# Designing a minibinder against a carboxymuconolactone decarboxylase-like protein

The target was a carboxymuconolactone decarboxylase-like domain-containing protein from Bacilli.

Target sequence: MSARFNLMKENAEVYATLGKLDTLGRESSIPKDLQELIKIYASSLNHCAFCIDMHTKEALENGETVQRVMGVNAWREAPFYTDKERVVLELVEEVTFIHQHGVSDAVYSELEKHYGEKEIGELYLLITTINAYNRLGVMSRLQPKVDK

Its site was mostly helical, spanning N6 to E27 and F50 to E61, together with Y133 and the L142 to V146 loop. The starting minibinder had 76 residues and faced it with strands, loops and a helix.

Starting binder: MKVVEIPDVKDAKGEKWNVDAILDKDGNLVAMQVKDEDGGVAFQKNLIDEGLSVKSEENLREIVQEEIKKEVPKYN

Backbone model:
């Protein structure tokens, strides 16, 4: 399978503009390990192979475990996420599939137990930004290199 | 925005990479994409607000090479 075209080359201003949102998310108050977990889970839900590959490698380099990376798609059944992480993973799911039910009052109420409004906005930014990248990558068939 | 293609950038092990570099209108490097010889992308990097002012094509190649030397072990 090959890429449909080189989106970054042909539409460089799109990537530069999204980069500004990415920078805001990276500089947010949300812990780096949670940021990476958000990116991996959203990318898995959207089936973006390049995004899964890149964010998994980044997370592992920064000290994340294979157990937590591989388990994120079954987080409800796994005992290795904190209560704060679990509510965020549920939020990632609802925001990624926003067309189904929006963000439920139950999830939002649980978020409020752990996060202030500024932090909730930063979580939304992280989730929406990675979702935008996922869609660009999937549409253009962005191809990760094959490791040896 | 300006896109500069930079072929045959070597990593620390001597492996060659092809790079697409994005410069803003002020000449700052704001993004890059690093590809192997088969066109597979090893990584994309957001460099917005990192203050990477490019002075020449030779300087750009040096900046890009330094990023590759840092990042490629992570994605190998």
């Amino acid at each position: 399978m090959s890429a449909r075209f080189n989106l970054m080359k042909e539409n460089a201003e799109v990537y530069a503009t999204l980069g500004k949102l990415d920078t805001l998310g990276r500089e947010s108050s949300i812990p780096k390990d949670l940021q990476e977990l958000i990116k991996i889970y959203a990318s898995s839900l959207n089936h973006c192979a390049f995004c899964i590959d890149m964010h998994t490698k980044e997370a592992l380099e920064n000290g994340e475990t294979v157990q937590r990376v591989m388990g994120v798609n079954a987080w409800r059944e796994a005992p290795f996420y904190t209560d704060k992480e679990r509510v965020v993973l549920e939020l990632v799911e609802e925001v990624t599939f926003i067309h189904q039910h929006g963000v439920s009052d139950a999830v939002y109420s649980e978020l409020e137990k752990h996060y202030g409004e500024k932090e909730i906005g930063e979580l939304y930014l992280l989730i929406t930004t990675i979702n935008a990248y996922n869609r660009l990558g999937v549409m253009s068939r962005l191809q990760p290199k094959v490791d040896k | 925005m300006k896109v500069v293609e930079i072929p045959d950038v070597k990593d620390a092990k001597g492996e060659k990479w092809n790079v697409d570099a994005i410069l803003d209108k002020d000449g700052n490097l704001v993004a890059m994409q690093v590809k192997d010889e088969d066109g597979g992308v090893a990584f994309q990097k957001n460099l917005i607000d990192e203050g990477l002012s490019v002075k020449s094509e030779e300087n750009l190649r040096e900046i890009v090479q330094e990023e590759i030397k840092k990042e490629v072990p992570k994605y190998n």

All structures and outcomes here were computed, and none was measured in an experiment. Each trial made several binder edits to the running best, so no outcome can be pinned on one edit.

## The fourth strand and its surroundings

Trial 1 made G39->T + N46->T + Y75->E. G39 had grazed target Q143, N46 had hydrogen-bonded to target G19, D22 and T23, and Y75 had rested on target K57. Predicted affinity decreased sharply, and no reliable binding mode emerged. A glutamate near target E58 and E61 may have been repelled.

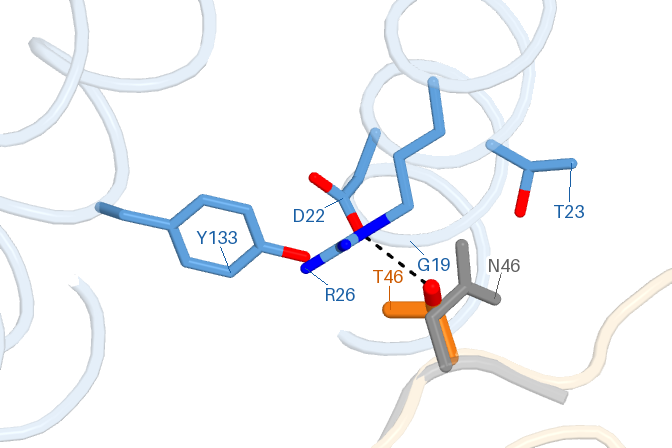
N46->T by target G19, D22 and T23, with the old side chain gray, the new one orange and target residues blue. Here and below, any dashes link polar atoms that lie close in one sampled model; a bond that most other predictions lack is treated as absent in the text.

Trial 2 tried V41->A + A42->V + F43->I. V41 had packed on target F50 and L142 and paired its backbone with Q143 and K145. A42 had touched target K145, and F43 had brushed target F50 and M54. Predicted affinity decreased. The binder shifted and A41 lost the backbone pairing, which probably served as an anchor.

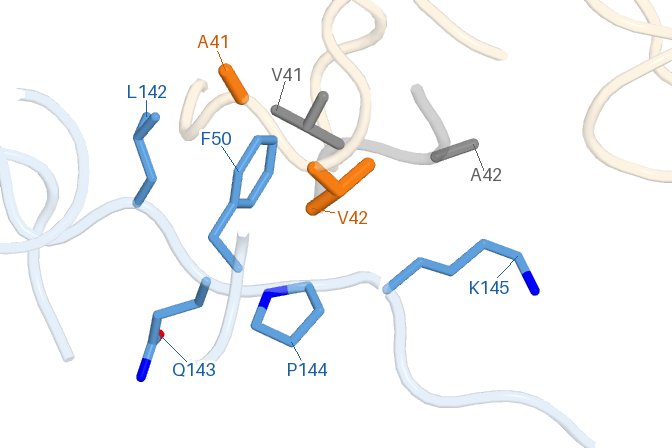
V41->A + A42->V by target F50, L142 and K145.

Trial 3 combined D20->Q + D36->T + F43->V. D20 had hydrogen-bonded to target N6, while D36 and F43 had only skimmed target K145 and F50/M54, respectively. The result was a large decrease in predicted affinity. The complex could not be modelled confidently, leaving the cause unclear.

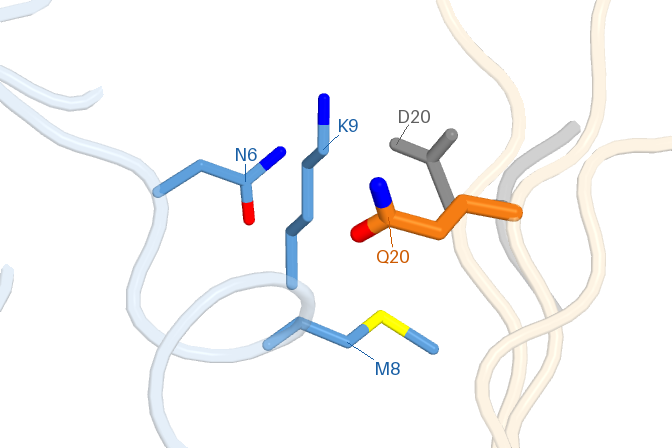
D20->Q by target N6, M8 and K9.

Trial 4 was M1->L + F43->Y + Q44->M. M1 had covered target A12, E13 and A16, F43 had made its light contacts, and Q44 had packed on target M8 and F50. Predicted affinity decreased. M44 added target Y15, but L1 missed A16 and Y43 held no steady contact, losses that perhaps outweighed the gain.

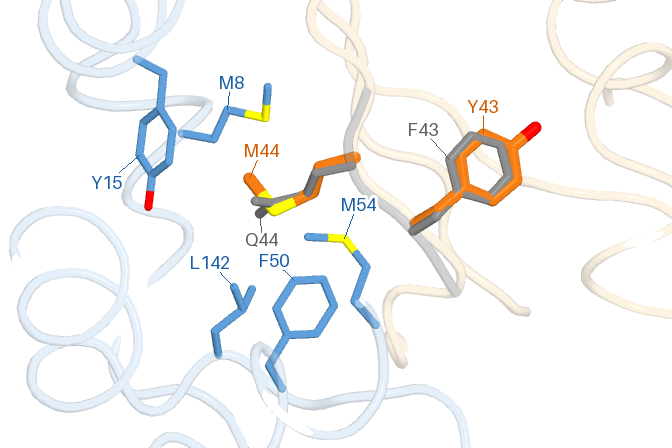
Q44->M + F43->Y by target M8, Y15, F50 and M54.

## The strand edge and the loop at position 48

Trial 5 brought V41->A + I48->Y + E67->L. V41 had sat on target F50 and L142, I48 had lain along target A16, G19 and K20, and E67 had lacked any steady contact. Predicted affinity increased greatly, making this the running best. This time A41 kept the backbone pairing. Y48 packed on target K20 and T23, F43 settled on target M54, and L67 stayed off the target. The ring's broad face may have suited the helix surface, and the differing fates of V41->A suggested that its neighbours mattered.

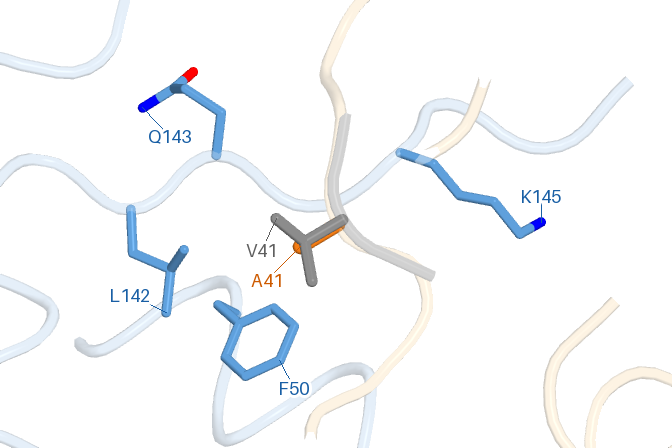
V41->A by target F50, L142, Q143 and K145.

Trial 6 made Y48->L + D49->G + N76->D. Y48 had covered target K20 and T23, D49 had formed a salt bridge with target R26 while close to E27, and N76 had hydrogen-bonded to target K145. Predicted affinity decreased steeply. L48 kept only K20, G49 lost contact and D76 merely grazed target K148. With F43 also leaving target M54, the interface probably thinned too much.

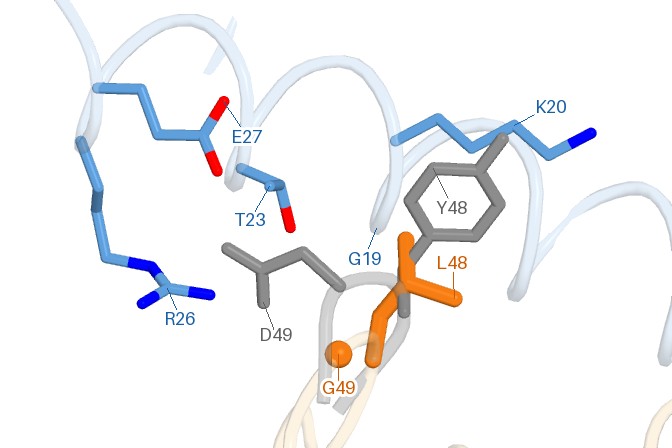
Y48->L + D49->G by target K20, T23 and R26.

Trial 7 tested V3->A + D20->F + Y48->F. V3 had touched target K9, D20 had bonded to target N6, and Y48 had leaned on target K20 and T23. A decrease in predicted affinity followed. F20 packed on target M8 and K9, and F48 on target A16, G19 and K20. That may not have repaid the lost hydrogen bonds from D20 to target N6 and N46 to target G19.

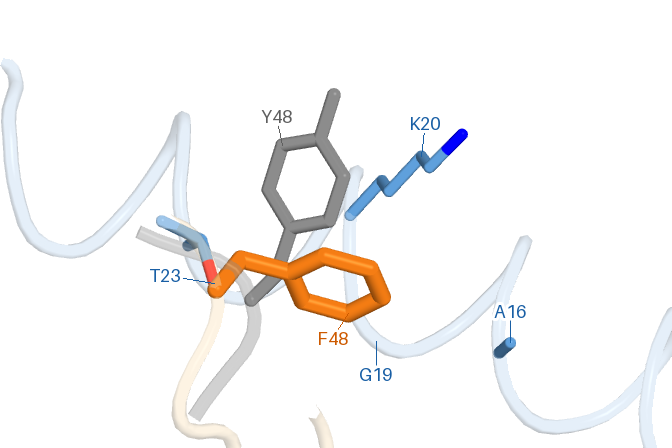
Y48->F by target A16, G19, K20 and T23.

Trial 8 was N46->A + D49->S + N76->Q. N46 had bonded to target G19, D22 and T23, D49 had sat between target R26 and E27, and N76 had bonded to target K145. Predicted affinity increased, and this became the running best. A46 packed on target G19 and its backbone bonded to R26, while S49 and Q76 made only faint contacts. Y48 gained a hydrogen bond to the backbone of target A16. A closer fit and relief of the repulsion from E27 plausibly outweighed the polar contacts given up.

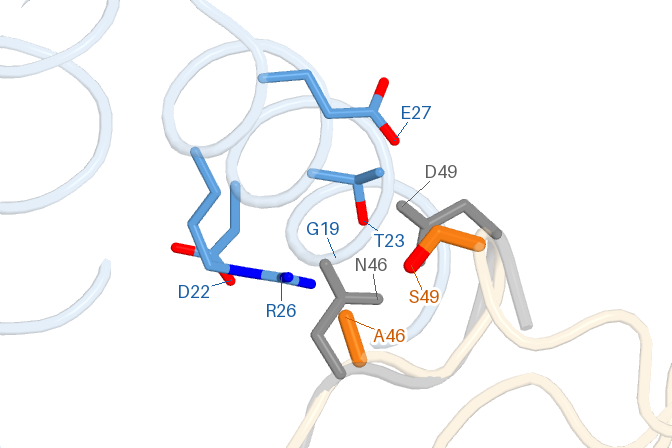
N46->A + D49->S by target G19, R26 and E27.

## The sheet face over target M8 and Y15

Trial 9 tried I22->L + A42->V + N59->H. I22 had packed on target M8, A12 and Y15, A42 had touched target K145, and N59 had made no lasting contact. Predicted affinity decreased markedly. L22 traded Y15 for A16, and Q44 also lost Y15, while V42 kept K145 and H59 stayed clear. Uncovering the target's aromatic ring may have been costly.

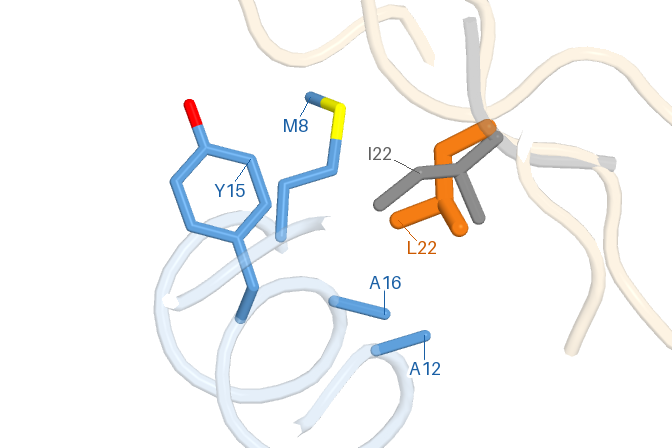
I22->L by target M8, A12, Y15 and A16.

Trial 10 combined K35->I + A41->I + A46->W. K35 had brushed target N6, A41 had held the backbone pairing beside target F50 and L142, and A46 had sat on target G19. Predicted affinity decreased by a wide margin. W46 reached target Y15, L18, D22 and Y133, but I41 lost F50 and the pairing, and I35 had no steady partner. The added bulk probably pried the strand from its seat.

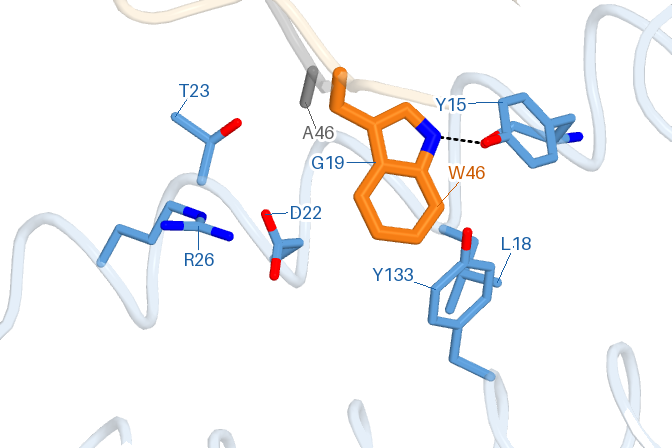
A46->W by target Y15, L18, G19 and Y133.

Trial 11 made Q33->R + K35->E + K74->R. These had touched target M8, N6 (faintly) and E61, respectively. The decrease in predicted affinity was large. R33 kept M8, E35 lost contact and R74 formed a salt bridge with E61. However, F43 and Y75 both left target M54, suggesting that new charge pairs could not replace that packing.

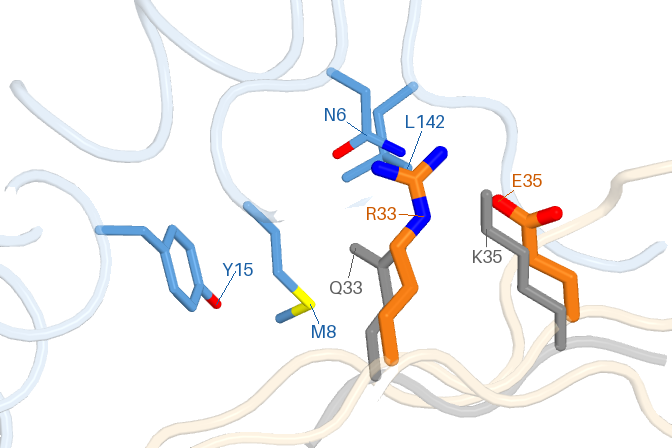
Q33->R + K35->E by target N6, M8 and Y15.

## The contacts around target M54, K145 and G19

Trial 12 was M1->R + F43->W + Q44->M. M1 had lain on target A12, E13 and A16, and F43 on target M54. Q44 had hydrogen-bonded to target Y15 and packed on F50 and M54. Predicted affinity decreased heavily, with no dependable pose. Methionine could not have kept that hydrogen bond, which may have contributed.

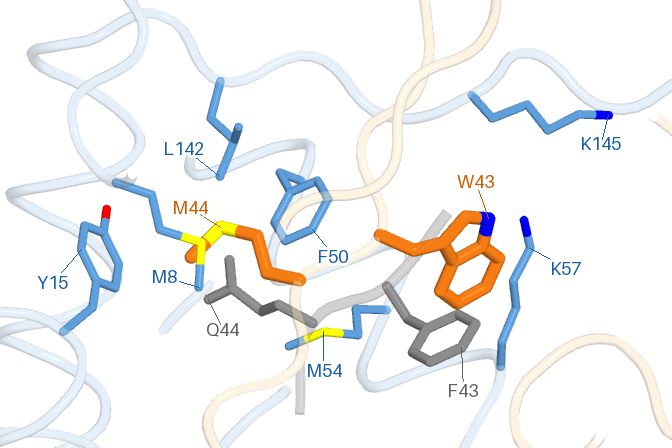
Q44->M + F43->W by target Y15, F50 and M54.

Trial 13 tested E5->D + A42->R + Y48->R. E5 had formed a salt bridge with target K9, A42 had touched target K145, and Y48 had spanned target A16 to K20. Predicted affinity decreased drastically, and the binder found no convincing position. Both arginines would have faced target lysines, so repulsion was plausible.

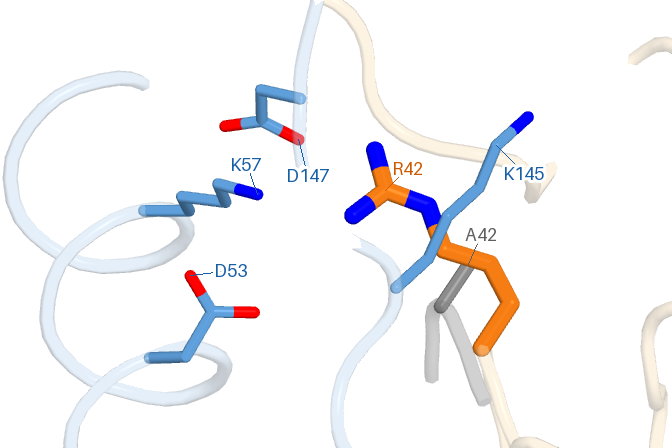
A42->R by target D53, K57, K145 and D147.

Trial 14 brought A21->L + F43->W + A46->G. A21 had skimmed target M8, F43 had packed on target M54, and A46 on target G19. Predicted affinity decreased strongly. L21 still only skimmed M8, W43 added a hydrogen bond to target E58, and G46 made backbone bonds to target D22, T23 and R26. Packing was lost on target G19, A12 and Y15, which probably mattered more.

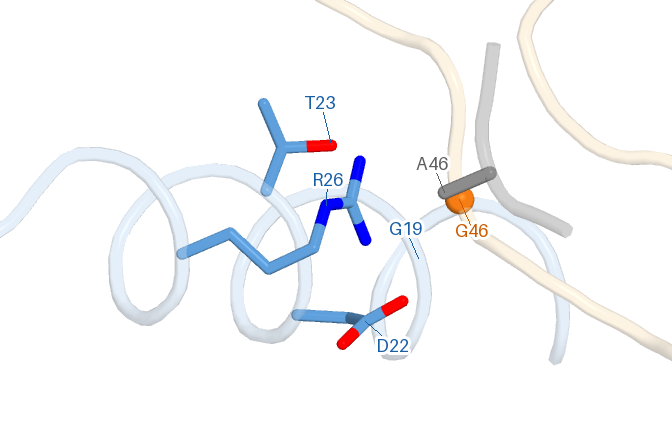
A46->G by target G19, D22, T23 and R26.

## The binder's helix and the sheet beside it

Trial 15 made A31->K + G39->A + Y75->F. A31 had packed on target Y15, G39 had grazed target Q143, and Y75 had rested on target M54 and hydrogen-bonded to E58. Predicted affinity decreased sharply, leaving no trustworthy complex. Lysine crowding Y15 and the missing tyrosine hydroxyl were both possible causes.

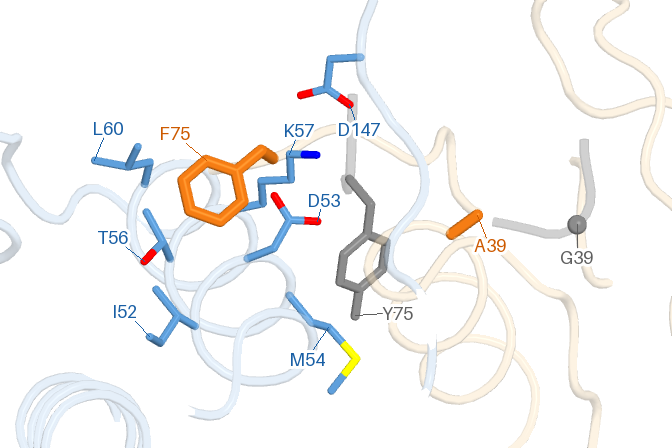
Y75->F + G39->A, laid onto the earlier design's pose, with target D53, M54 and K57.

Trial 16 tried A21->W + Y48->F + Y75->R. A21 had lightly touched target M8, while Y48 and Y75 had hydrogen-bonded to target A16 and E58, respectively. There was a large decrease in predicted affinity, and the pose was uncertain. Giving up both tyrosines may have loosened separate parts of the interface together.

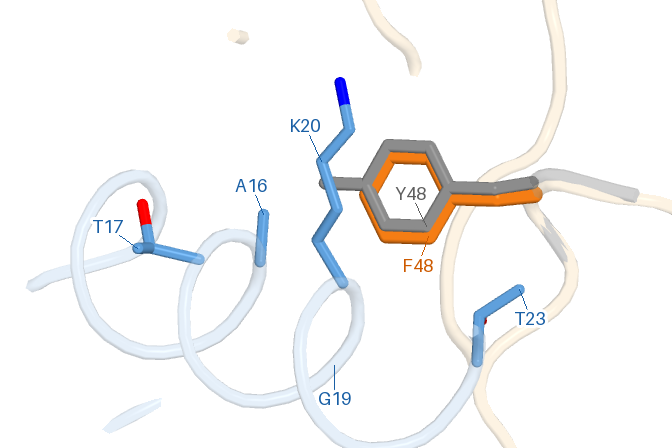
Y48->F by target A16, G19 and K20.

Trial 17 combined E5->D + A31->N + K35->N. These had met target K9, Y15 and, faintly, N6, respectively. Predicted affinity was essentially unchanged, and the running best stayed. D5 kept the salt bridge, N31 hydrogen-bonded to the backbone of target Y15, and N35 made no steady contact. The new bond perhaps offset the lost packing.

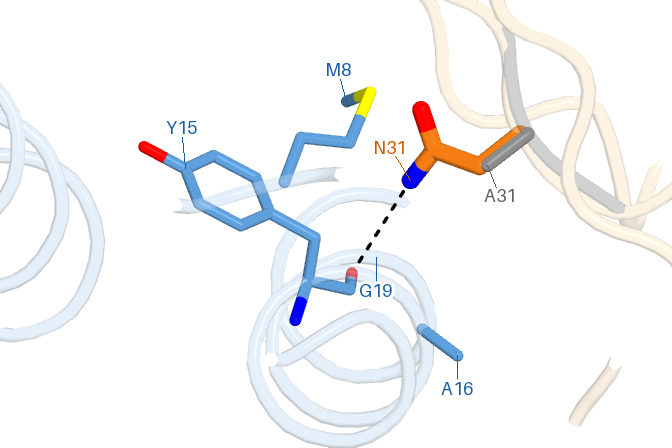
A31->N by target M8, Y15 and A16.

Trial 18 was E5->M + G40->R + Q44->N. E5 had paired with target K9, G40 had brushed target Q143 to K145, and Q44 had touched target Y15, F50 and M54. Predicted affinity decreased. R40 packed on target Q143, P144 and V146, but M5 gave up the salt bridge and the shorter N44 missed M54, the likelier sources of the loss.

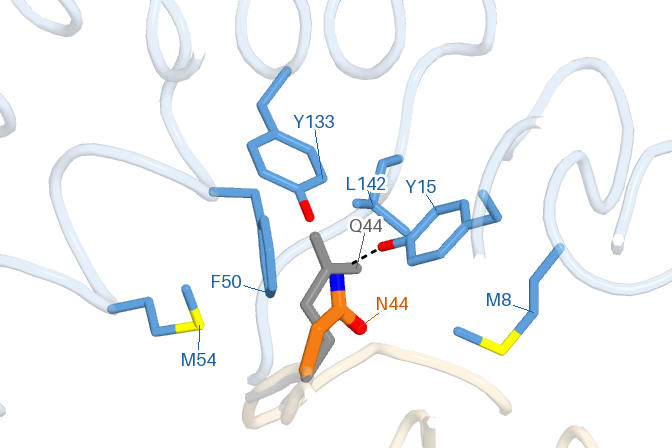
Q44->N by target Y15, F50 and M54.

## The whole interface

The best design came from trial 8 and carried V41->A + N46->A + I48->Y + D49->S + E67->L + N76->Q. Its modelled interface was confident, and its predicted affinity was far above that of the start.

Final binder: MKVVEIPDVKDAKGEKWNVDAILDKDGNLVAMQVKDEDGGAAFQKALYSEGLSVKSEENLREIVQELIKKEVPKYQ

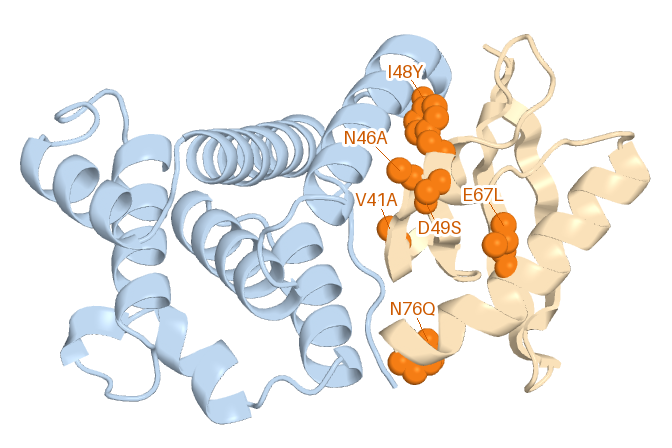
The final complex, with the target pale blue, the binder pale orange and the changed side chains as orange spheres.

The predictions favored alanine at binder position 41, with its backbone paired to target Q143 and K145, and alanine at 46 against target G19. They favored Y48 along target A16 to K20, with a neutral residue at 49 near target E27. Binder I22 and Q44 covered target Y15, while F43, Q44 and Y75 covered target M54. An acid at binder position 5, either glutamate or aspartate, suited target K9.

Within the limits of grouped edits, the predictions argued against bulk at binder positions 41, 42 and 46, arginine facing the target's lysines, and replacing Y48 or Y75. Extra hydrogen bonds and salt bridges generally did not compensate for lost packing on target Y15 and M54.